Mutations in a nanobody designed against TsaE

The target is the tRNA threonylcarbamoyladenosine biosynthesis protein TsaE from a Kiritimatiellia bacterium.

Target sequence: MQPVESNPIPYRFYAAAETRAWAAAWAVGLPPGAVVALHGELGAGKTCFVQGMAEGLGIAGPVTSPTFTLLHEYGEPVRLIHMDAYRLSGPEEAEDLGFEEWLERGAILAVEWPERISPLLPSHTLHVYLELGEDVEERVLRITVGGGA

Starting nanobody, numbered sequentially along the chain: QVQLVESGGGLVQTGGSLRLSCAASGRTFIIGSMGWFRQAPGKEREFVSSISFILDLTFYANSVKGRFTISRDNAKNTVYLQMNSLKAEDTAVYYCAAKDLDSSSDDGYRFTMYWGQGTQVTVSS

In silico complex, binder last:
């Protein structure tokens, strides 16, 4: 079964604050155990999007890129896991970091560079594509849902 | 004040169908989600299905995927759960739930969960 785009016309944001606000509003509606796979080149706004998600989930304080730490946990109890798979050797390392355990506990997972761990992504994964626009501050957002077999 | 009122529960035979309704009053929900949880005797309340208001994204627990369909009617502020191919293990009290931002927060990003009183679904052979 092919993935279905949730927004046939892409959303366009002209400031980081717009990206964060949209992500916050969107994240309020996510159920427990949702997985958000963030696609985009460096600088496309993936961590900004996760900061917005964290704000919508009621998490205080800054969200920082976990590129070197691999994973950050947010909330008490943990409500959001922010993982950066760029430096992972593959799905086995993500399993060692507790990927499946956090899903079973109902945390929402935000995964940057998700292609590194594609076999672990469940069929209900929400794929967020962030692309640079024509203007330096412009970002273009597309989301696909479904796409399991 | 916000109220969620479930209806449509009842007794049905295995393989049968039921349609649950949840009517919301007291506010209009535009951010967040509405959906269903269920609780069987001796078990913890578990997520069944929800619909997110941004992009109308629908979500299902694995145990109900393919059998249950969630939908909403914005004009009536109502969410529906069509339950097909019912099994004995679907027997539970089904609770409507709504999640929305709490606009009274100075932080701007706090949410409130609202719950209905529940409706009994019993599946017998």
């Amino acid at each position: 079964m092919q993935p279905v785009e949730s927004n046939p016309i892409p959303y366009r944001f002209y400031a980081a604050a717009e990206t964060r606000a949209w992500a916050a509003a969107w994240a309020v509606g996510l159920p427990p155990g949702a997985v958000v796979a963030l696609h985009g080149e460096l600088g496309a706004g993936k961590t900004c999007f996760v900061q917005g998600m964290a704000e919508g989930l009621g998490i205080a304080g800054p969200v920082t890129s976990p590129t070197f730490t691999l994973l950050h946990e947010y909330g008490e109890p943990v409500r959001l896991i922010h993982m950066d798979a760029y430096r992972l050797s593959g799905p086995e390392e993500a399993e060692d970091l507790g990927f499946e355990e956090w899903l079973e506990r109902g945390a929402i997972l935000a995964v940057e560079w998700p292609e590194r761990i594609s076999p672990l992504l469940p069929s209900h994964t929400l794929h967020v594509y962030l692309e640079l626009g024509e203007d330096v501050e412009e970002r273009v957002l597309r989301i696909t849902v479904g796409g399991g077999a | 004040q916000v109220q969620l009122v479930e209806s449509g529960g009842g007794l049905v035979q295995t393989g049968g169908s039921l349609r649950l309704s949840c009517a919301a009053s007291g506010r209009t929900f535009i951010i967040g989600s509405m959906g269903w949880f269920r609780q069987a005797p001796g078990k913890e309340r578990e997520f069944v299905s929800s619909i997110s208001f941004i992009l109308d994204l629908t979500f299902y627990a694995n145990s109900v995927k393919g059998r249950f369909t969630i939908s909403r009617d914005n004009a009536k502020n109502t969410v529906y759960l069509q339950m097909n191919s019912l099994k004995a293990e679907d027997t539970a009290v089904y609770y409507c739930a709504a999640k929305d931002l709490d606009s009274s927060s100075d932080d701007g990003y706090r949410f409130t969960m609202y719950w209905g009183q529940g409706t009994q679904v019993t599946v017998s052979s």

All structures and binding effects described here are computed, not measured.

Variant 1 makes G32Q, L57I and L101F in the starting binder, where Gly32 grazes target Val28 and Gly29, Leu57 rests on target Trp26, and Leu101 meets target Val28. It is predicted to bind far less tightly than the start. No reliable complex emerges, so contacts cannot explain the loss, and the mutations are dropped.

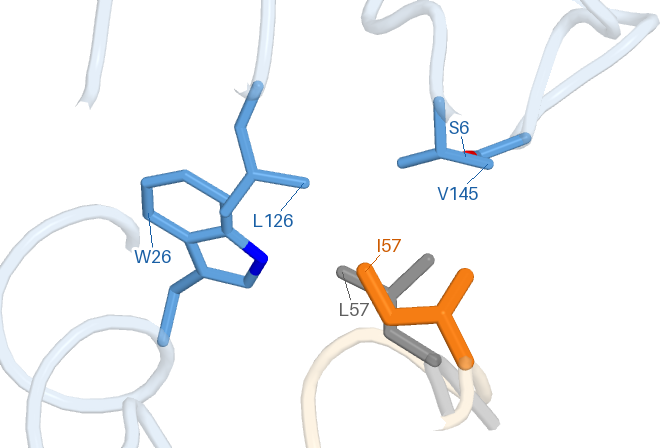
L57I overlaid on the earlier pose near target Trp26, Leu126 and Val145, with the old side chain gray, the new one orange and target residues blue. Dashes in these pictures mark polar contacts in a single prediction; the description keeps to bonds found in a majority of the models.

Variant 2 combines S50M, L55F, K99W and Y109Q. Binder Leu55 sits against target Asn7, Tyr11, Trp22 and Ile143, and binder Lys99 hydrogen-bonds to the target backbone at Val28 and Leu30. The other two positions make only glancing contact. Predicted binding falls sharply, with no dependable pose. Tryptophan lacks lysine's flexible reach and amino group, which may contribute.

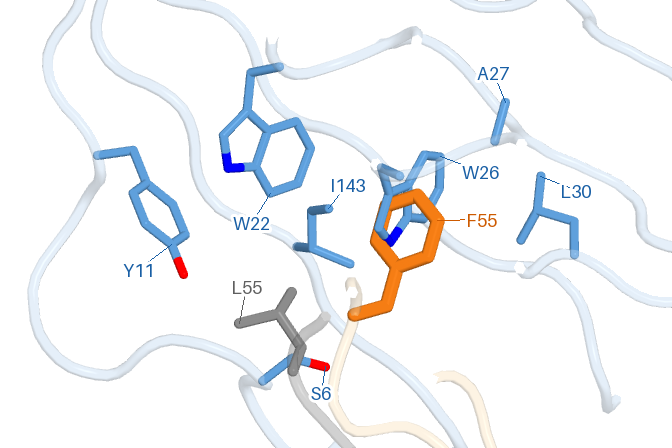
L55F overlaid on the earlier pose, near target Tyr11, Trp22, Trp26 and Ile143.

Variant 3 carries S50V, I54F and K99W. Binder Ser50 brushes target Pro31, binder Ile54 lies on the target helix at Trp22, Ala25 and Trp26, and the lysine supplies its backbone bonds. The modelled hold loosens greatly, and the binder cannot be placed reliably. Lost hydrogen bonds or crowding against the helix could be responsible.

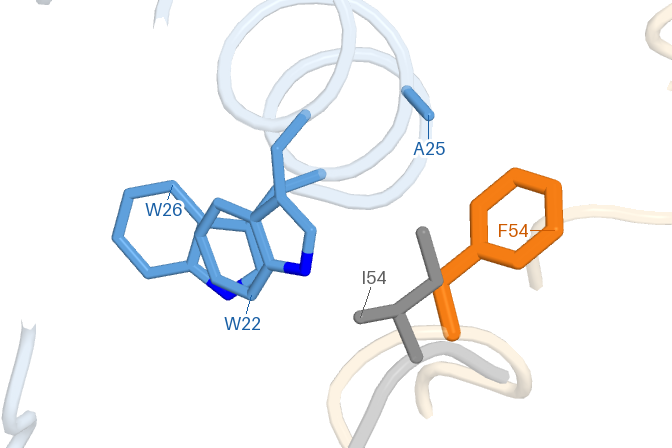
I54F overlaid on the earlier pose, against target Trp22, Ala25 and Trp26.

Variant 4 makes only G32Q and L101F, at two binder positions beside target Val28. It is predicted to bind far more weakly than the start and has no trustworthy pose. In this background, enlarging both side chains is enough to cause a loss without L57I.

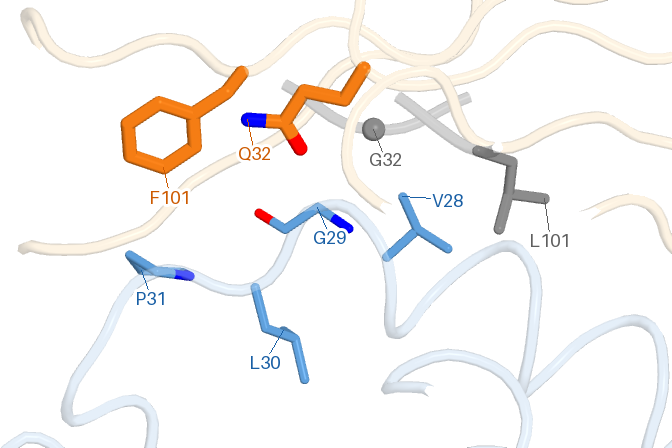
G32Q and L101F, with target Val28, Gly29, Leu30 and Pro31.

Variant 5 pairs G32S, beside target Val28 and Gly29, with L55I, at the leucine touching target Tyr11, Trp22 and Ile143. Computed binding decreases steeply, leaving no reliable contacts to inspect. Both changes are modest, but losing a glycine or moving a branch closer to the backbone can alter a loop's shape.

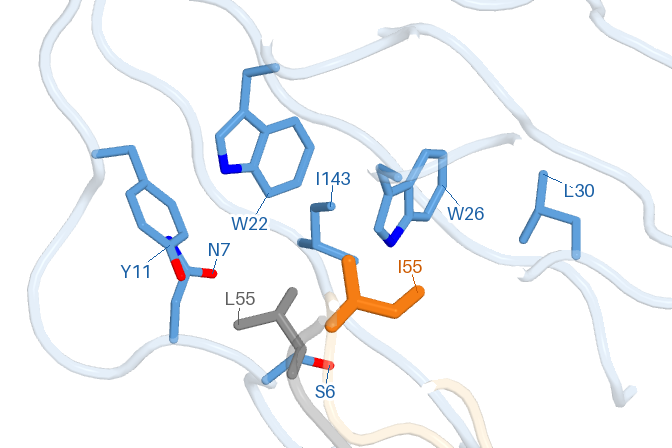
L55I overlaid on the earlier pose, near target Asn7, Tyr11, Trp22 and Ile143.

Variant 6 introduces L55E, T58K and F111N. In the binder, Leu55 occupies its largely hydrophobic patch, Thr58 has no lasting contact, and Phe111 skims target Val28, Gly56 and Leu57. The predicted hold becomes much looser and the pose uncertain. Trading two hydrophobic side chains for polar ones plausibly suits this surface poorly.

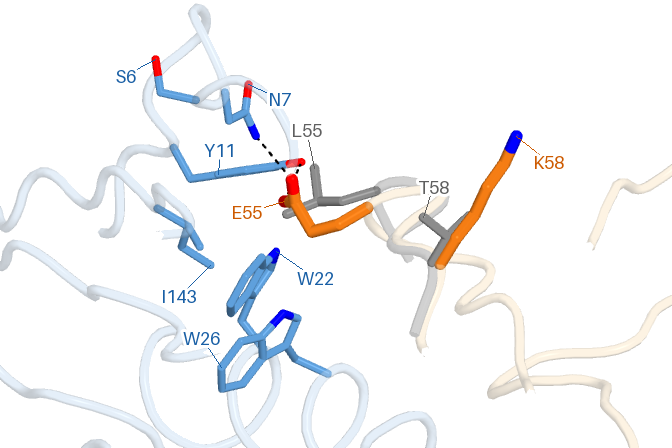
L55E and T58K, with target Tyr11, Trp22, Trp26 and Ile143.

Variant 7 makes S33D, S52Y, F59L and Y109L. Binder Ser33 and Ser52 adjoin target Gly29, binder Phe59 covers target Pro31 and Leu126, and binder Tyr109 just reaches target Gly58. The variant is expected to bind far less tightly, and no credible pose is found. Charge or a rigid ring may fit badly near target Gly29, though no mutation is tested alone.

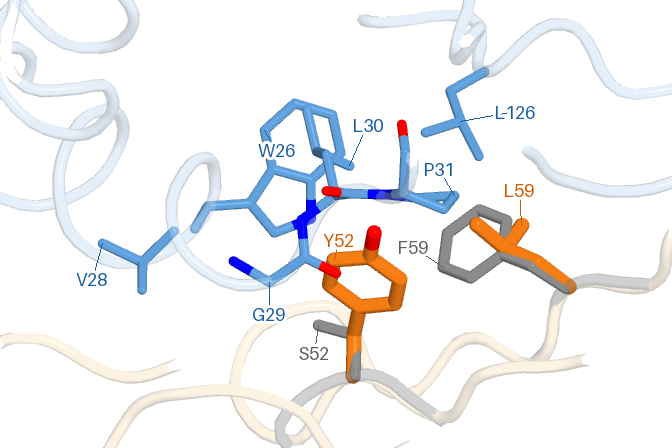
F59L and S52Y overlaid on the earlier pose, near target Trp26, Gly29, Pro31 and Leu126.

Variant 8 combines S52D, L57W, K99R and Y109T. The original residues meet the target at Gly29, Trp26, the Val28 and Leu30 backbone, and Gly58, respectively. Predicted binding drops heavily. Without a dependable complex, a buried aspartate or an oversized tryptophan remains only a possible cause.

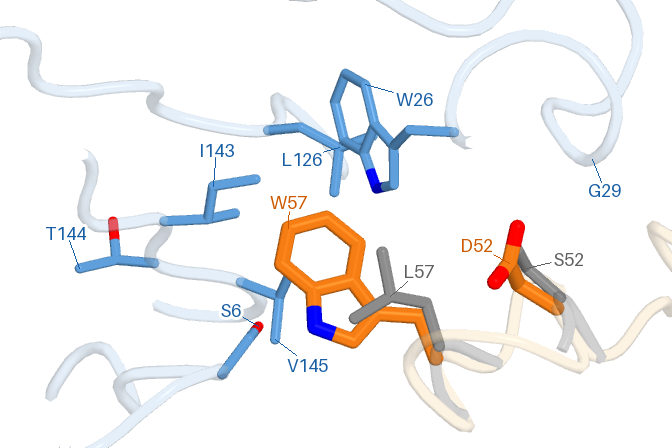
L57W and S52D overlaid on the earlier pose, near target Trp26, Gly29, Leu126 and Val145.

Variant 9 carries S52M, L55F, L57I and D100V. Binder Ser52 and Asp100 lightly touch target Gly29 and Val28, respectively, while the two leucines lie on the patch around target Trp22 and Trp26. The modelled hold weakens greatly. The pose is too uncertain to explain why, and the start remains the best design so far.

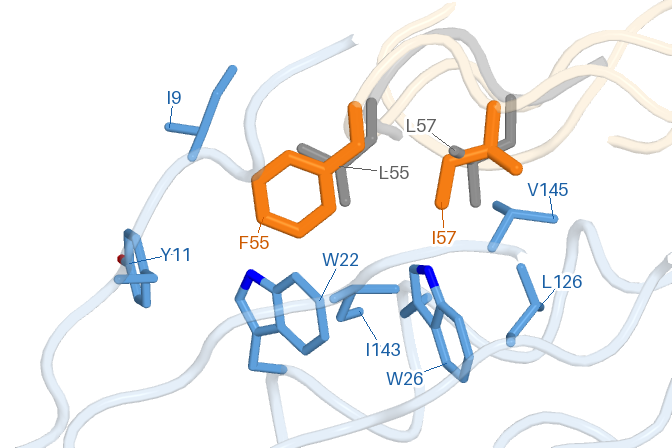
L55F and L57I, with target Tyr11, Trp22, Trp26, Ile143 and Val145.

Variant 10 pairs S52M with L101F, replacing the serine that grazes target Gly29 and the leucine on target Val28. It is predicted to bind more tightly than the start and becomes the best design so far. Binder Met52 lies against target Trp26, Gly29 and Leu30, and binder Ser33 gains a hydrogen bond to the backbone of target Gly29. The new phenylalanine hardly reaches target Val28. This suggests that flexible, nonpolar methionine fills space that serine left empty, although the two mutations are not tested separately.

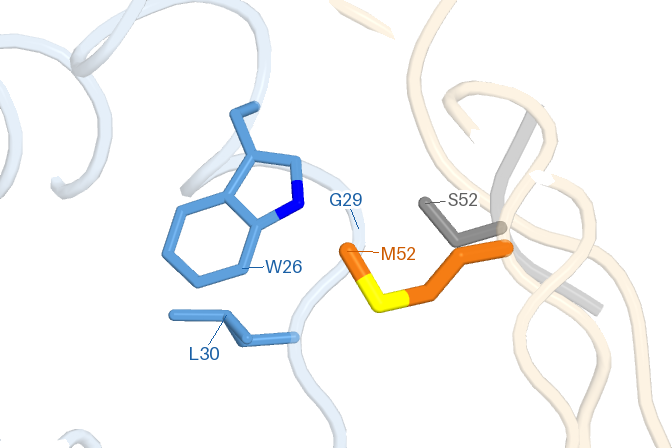
S52M, with target Trp26, Gly29 and Leu30.

Variant 11 adds G32Q, L57I, G108R and R110G to that design. Here binder Gly32 only brushes the target helix, binder Leu57 skims target Trp26, Leu126 and Val145, and binder Gly108 grazes target Gly58 and Arg79. Binder Arg110 rests on target Gly58 and hydrogen-bonds to the backbone of target Glu55. Computed binding increases, and all four mutations are carried forward.

Binder Gln32 now lies on target Ala25 and Val28, binder Ile57 on target Leu126 and Val145, and binder Phe101 on target Ala24, Ala25 and Val28. Binder positions 108 and 110 lose steady contact, and the binder also gives up its Ile31 contact and its Ser33 and Lys65 hydrogen bonds. Better nonpolar packing may outweigh those losses. All three mutations of variant 1 are now present, so their effect appears to depend on the surrounding sequence.

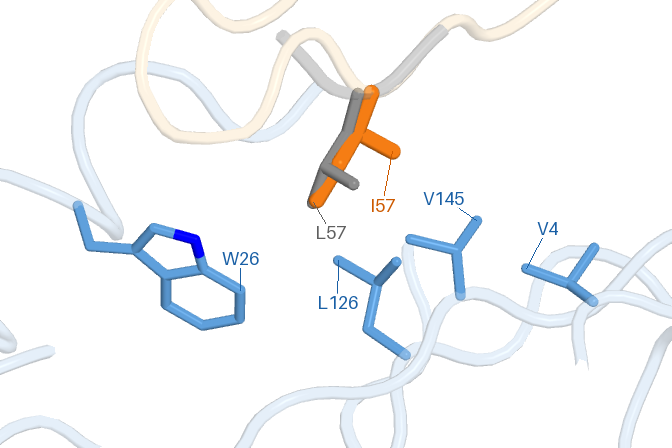
L57I, with target Val4, Trp26, Leu126 and Val145.

Variant 12 makes I30G and F111N. Binder Ile30 has no lasting contact, whereas binder Phe111 now sits against target Val28 and Leu57. The predicted hold loosens relative to variant 11. Neither new residue touches the target steadily, and binder Tyr109 leaves target Ala24. Loss of the ring's hydrophobic contact is the likelier cause.

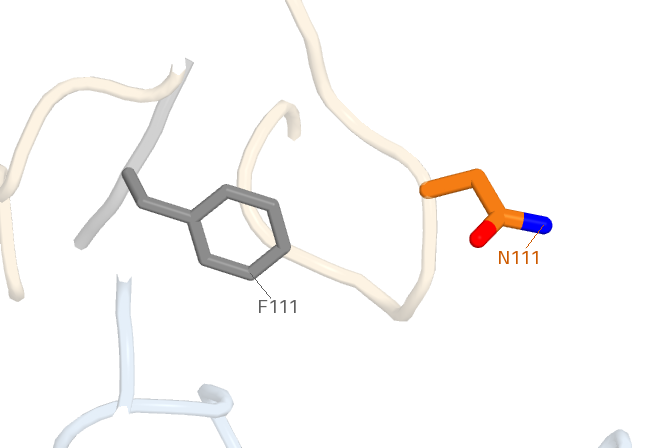
F111N, with the old binder overlaid on the new pose and no target residue close enough to draw.

Variant 13 pairs Q32A with F111S, shortening the glutamine on target Ala25 and Val28 and the phenylalanine on target Val28 and Leu57. It is predicted to bind less tightly than the best design so far. Binder Ala32 keeps only target Val28, which binder Ser111 scarcely reaches. Binder Phe101 loses target Ala24, although binder Lys65 regains a hydrogen bond to target Ser123. The smaller side chains probably cover the helix less well.

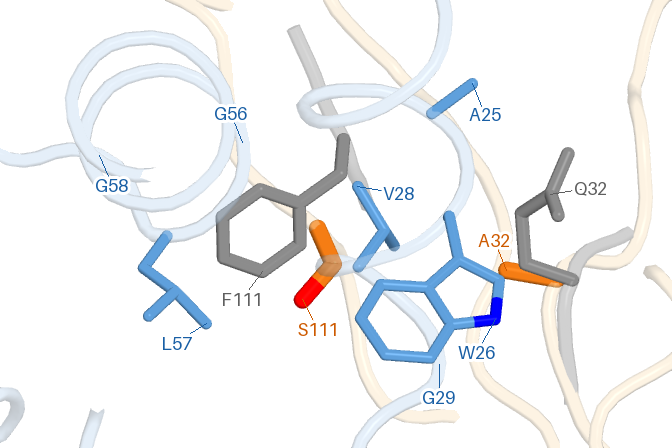
Q32A and F111S, with target Ala25, Val28, Gly29 and Leu57.

Variant 14 introduces S33N, at the serine against target Gly29, and F111G, at the ring on target Val28 and Leu57. Modelled binding shows a large decrease, with no reliable pose. Asparagine may fit poorly so near the target backbone, compounding removal of the ring.

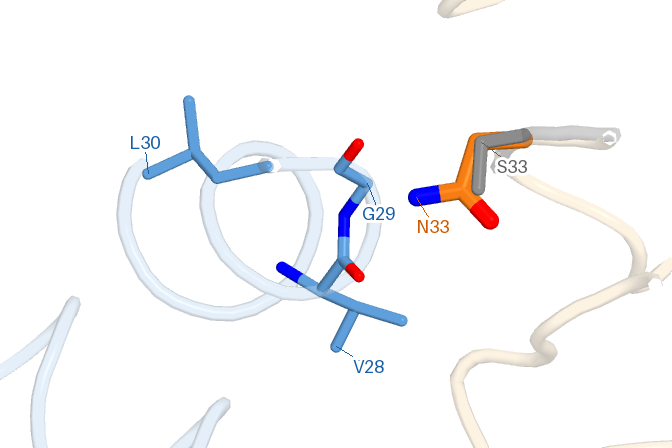
S33N overlaid on the earlier pose, near target Val28, Gly29 and Leu30.

Variant 15 combines S33V, L55T and F111M. The old residues touch the target at Gly29, at Ile143, and at Val28 and Leu57, respectively. The computed hold loosens. Binder Val33 keeps its contact, and binder Thr55 meets target Trp22 and Trp26, hydrogen-bonding to the latter. The backbone of binder Ile54 also bonds to target Tyr11. However, binder Met111 makes only faint contacts, and binder Phe47, Lys99 and Tyr109 each lose an interaction. The new bonds apparently do not make up for these losses.

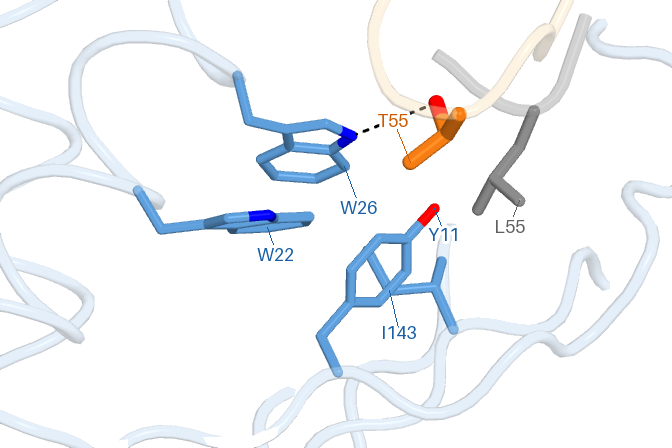
L55T, with target Tyr11, Trp22, Trp26 and Ile143.

Variant 16 makes S50M, at the serine brushing target Pro31, and I57W, at the isoleucine on target Leu126 and Val145. It is expected to bind far less tightly and cannot be placed with confidence. Either larger side chain may exceed the available room.

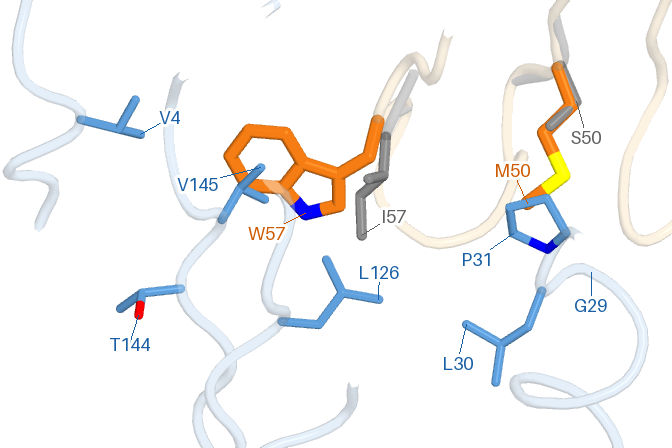
I57W and S50M overlaid on the earlier pose, near target Pro31, Leu126 and Val145.

Variant 17 carries M52W, L55Y, I57Q and F59A. Together the old CDR2 residues cover target Trp26, Gly29, Leu30, Pro31, His124, Leu126, Ile143 and Val145. Predicted binding falls steeply and no dependable pose remains, possibly because so much fitted hydrophobic surface changes at once. Variant 11 stays the best design so far.

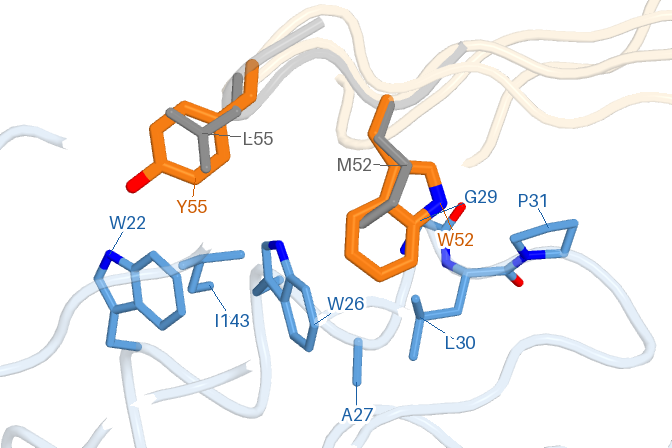
L55Y and M52W overlaid on the earlier pose, near target Trp22, Trp26, Leu30 and Ile143.

Variant 18 introduces I30G, D56G and D106G at binder positions with no lasting target contact. The modelled hold tightens, and the mutations are kept. None of the glycines contacts the target steadily. Binder Lys65 regains its bond to target Ser123, but it also does so in variant 13, so contacts do not readily explain the gain. Greater loop freedom or less negative charge might contribute.

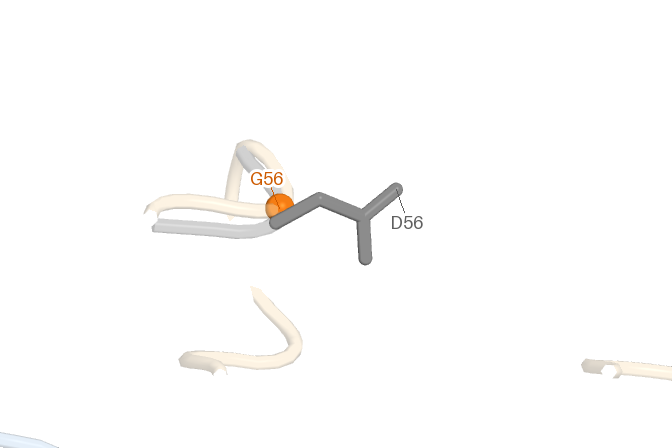
D56G, with no target residue close enough to draw.

Variant 18 is the best design overall, with a confidently modelled interface and predicted binding far stronger than the start's. It carries I30G, G32Q, S52M, D56G, L57I, L101F, D106G, G108R and R110G.

Final sequence: QVQLVESGGGLVQTGGSLRLSCAASGRTFGIQSMGWFRQAPGKEREFVSSIMFILGITFYANSVKGRFTISRDNAKNTVYLQMNSLKAEDTAVYYCAAKDFDSSSGDRYGFTMYWGQGTQVTVSS

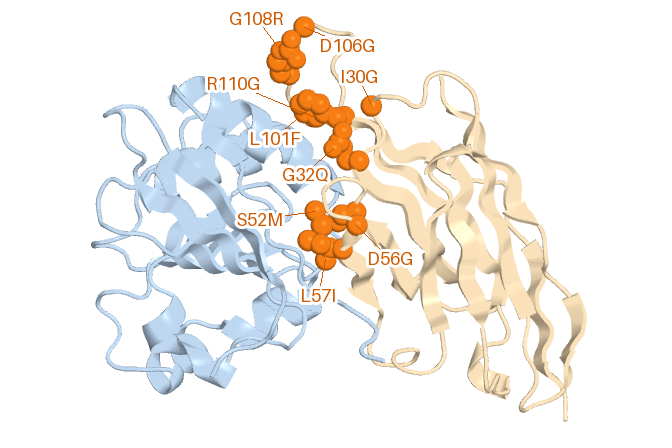
The final complex, with the target pale blue, the binder pale orange and side chains that differ from the start as orange spheres.

The predictions favor a binder that lays a closely fitted hydrophobic surface over the target helix around Trp22 to Gly29 and the neighboring strands. In CDR2, this means medium-sized nonpolar side chains: binder Met52 on target Trp26, Gly29 and Leu30, binder Ile54 on the helix, binder Leu55 on target Tyr11 and Ile143, and binder Ile57 on target Leu126 and Val145. Aromatic rings extend the patch, with binder Phe47 and Phe59 around target Pro31 and binder Phe101 and Phe111 around target Val28. The favored polar residues on the binder are Gln32 along the helix, a small Ser33 against target Gly29, and Lys99 reaching the backbone of target Leu30.

The predictions disfavor variants that put large aromatics at binder positions 52, 54, 55 or 57, enlarge binder Ser33 or Ser50, or replace binder Leu55, Phe59, Lys99 or Phe111. Each of these changes comes with other mutations, so the individual costs are inferred. Extra hydrogen bonds do not assure a predicted gain, and mutations that fare poorly in one background can belong to a better design once other positions change.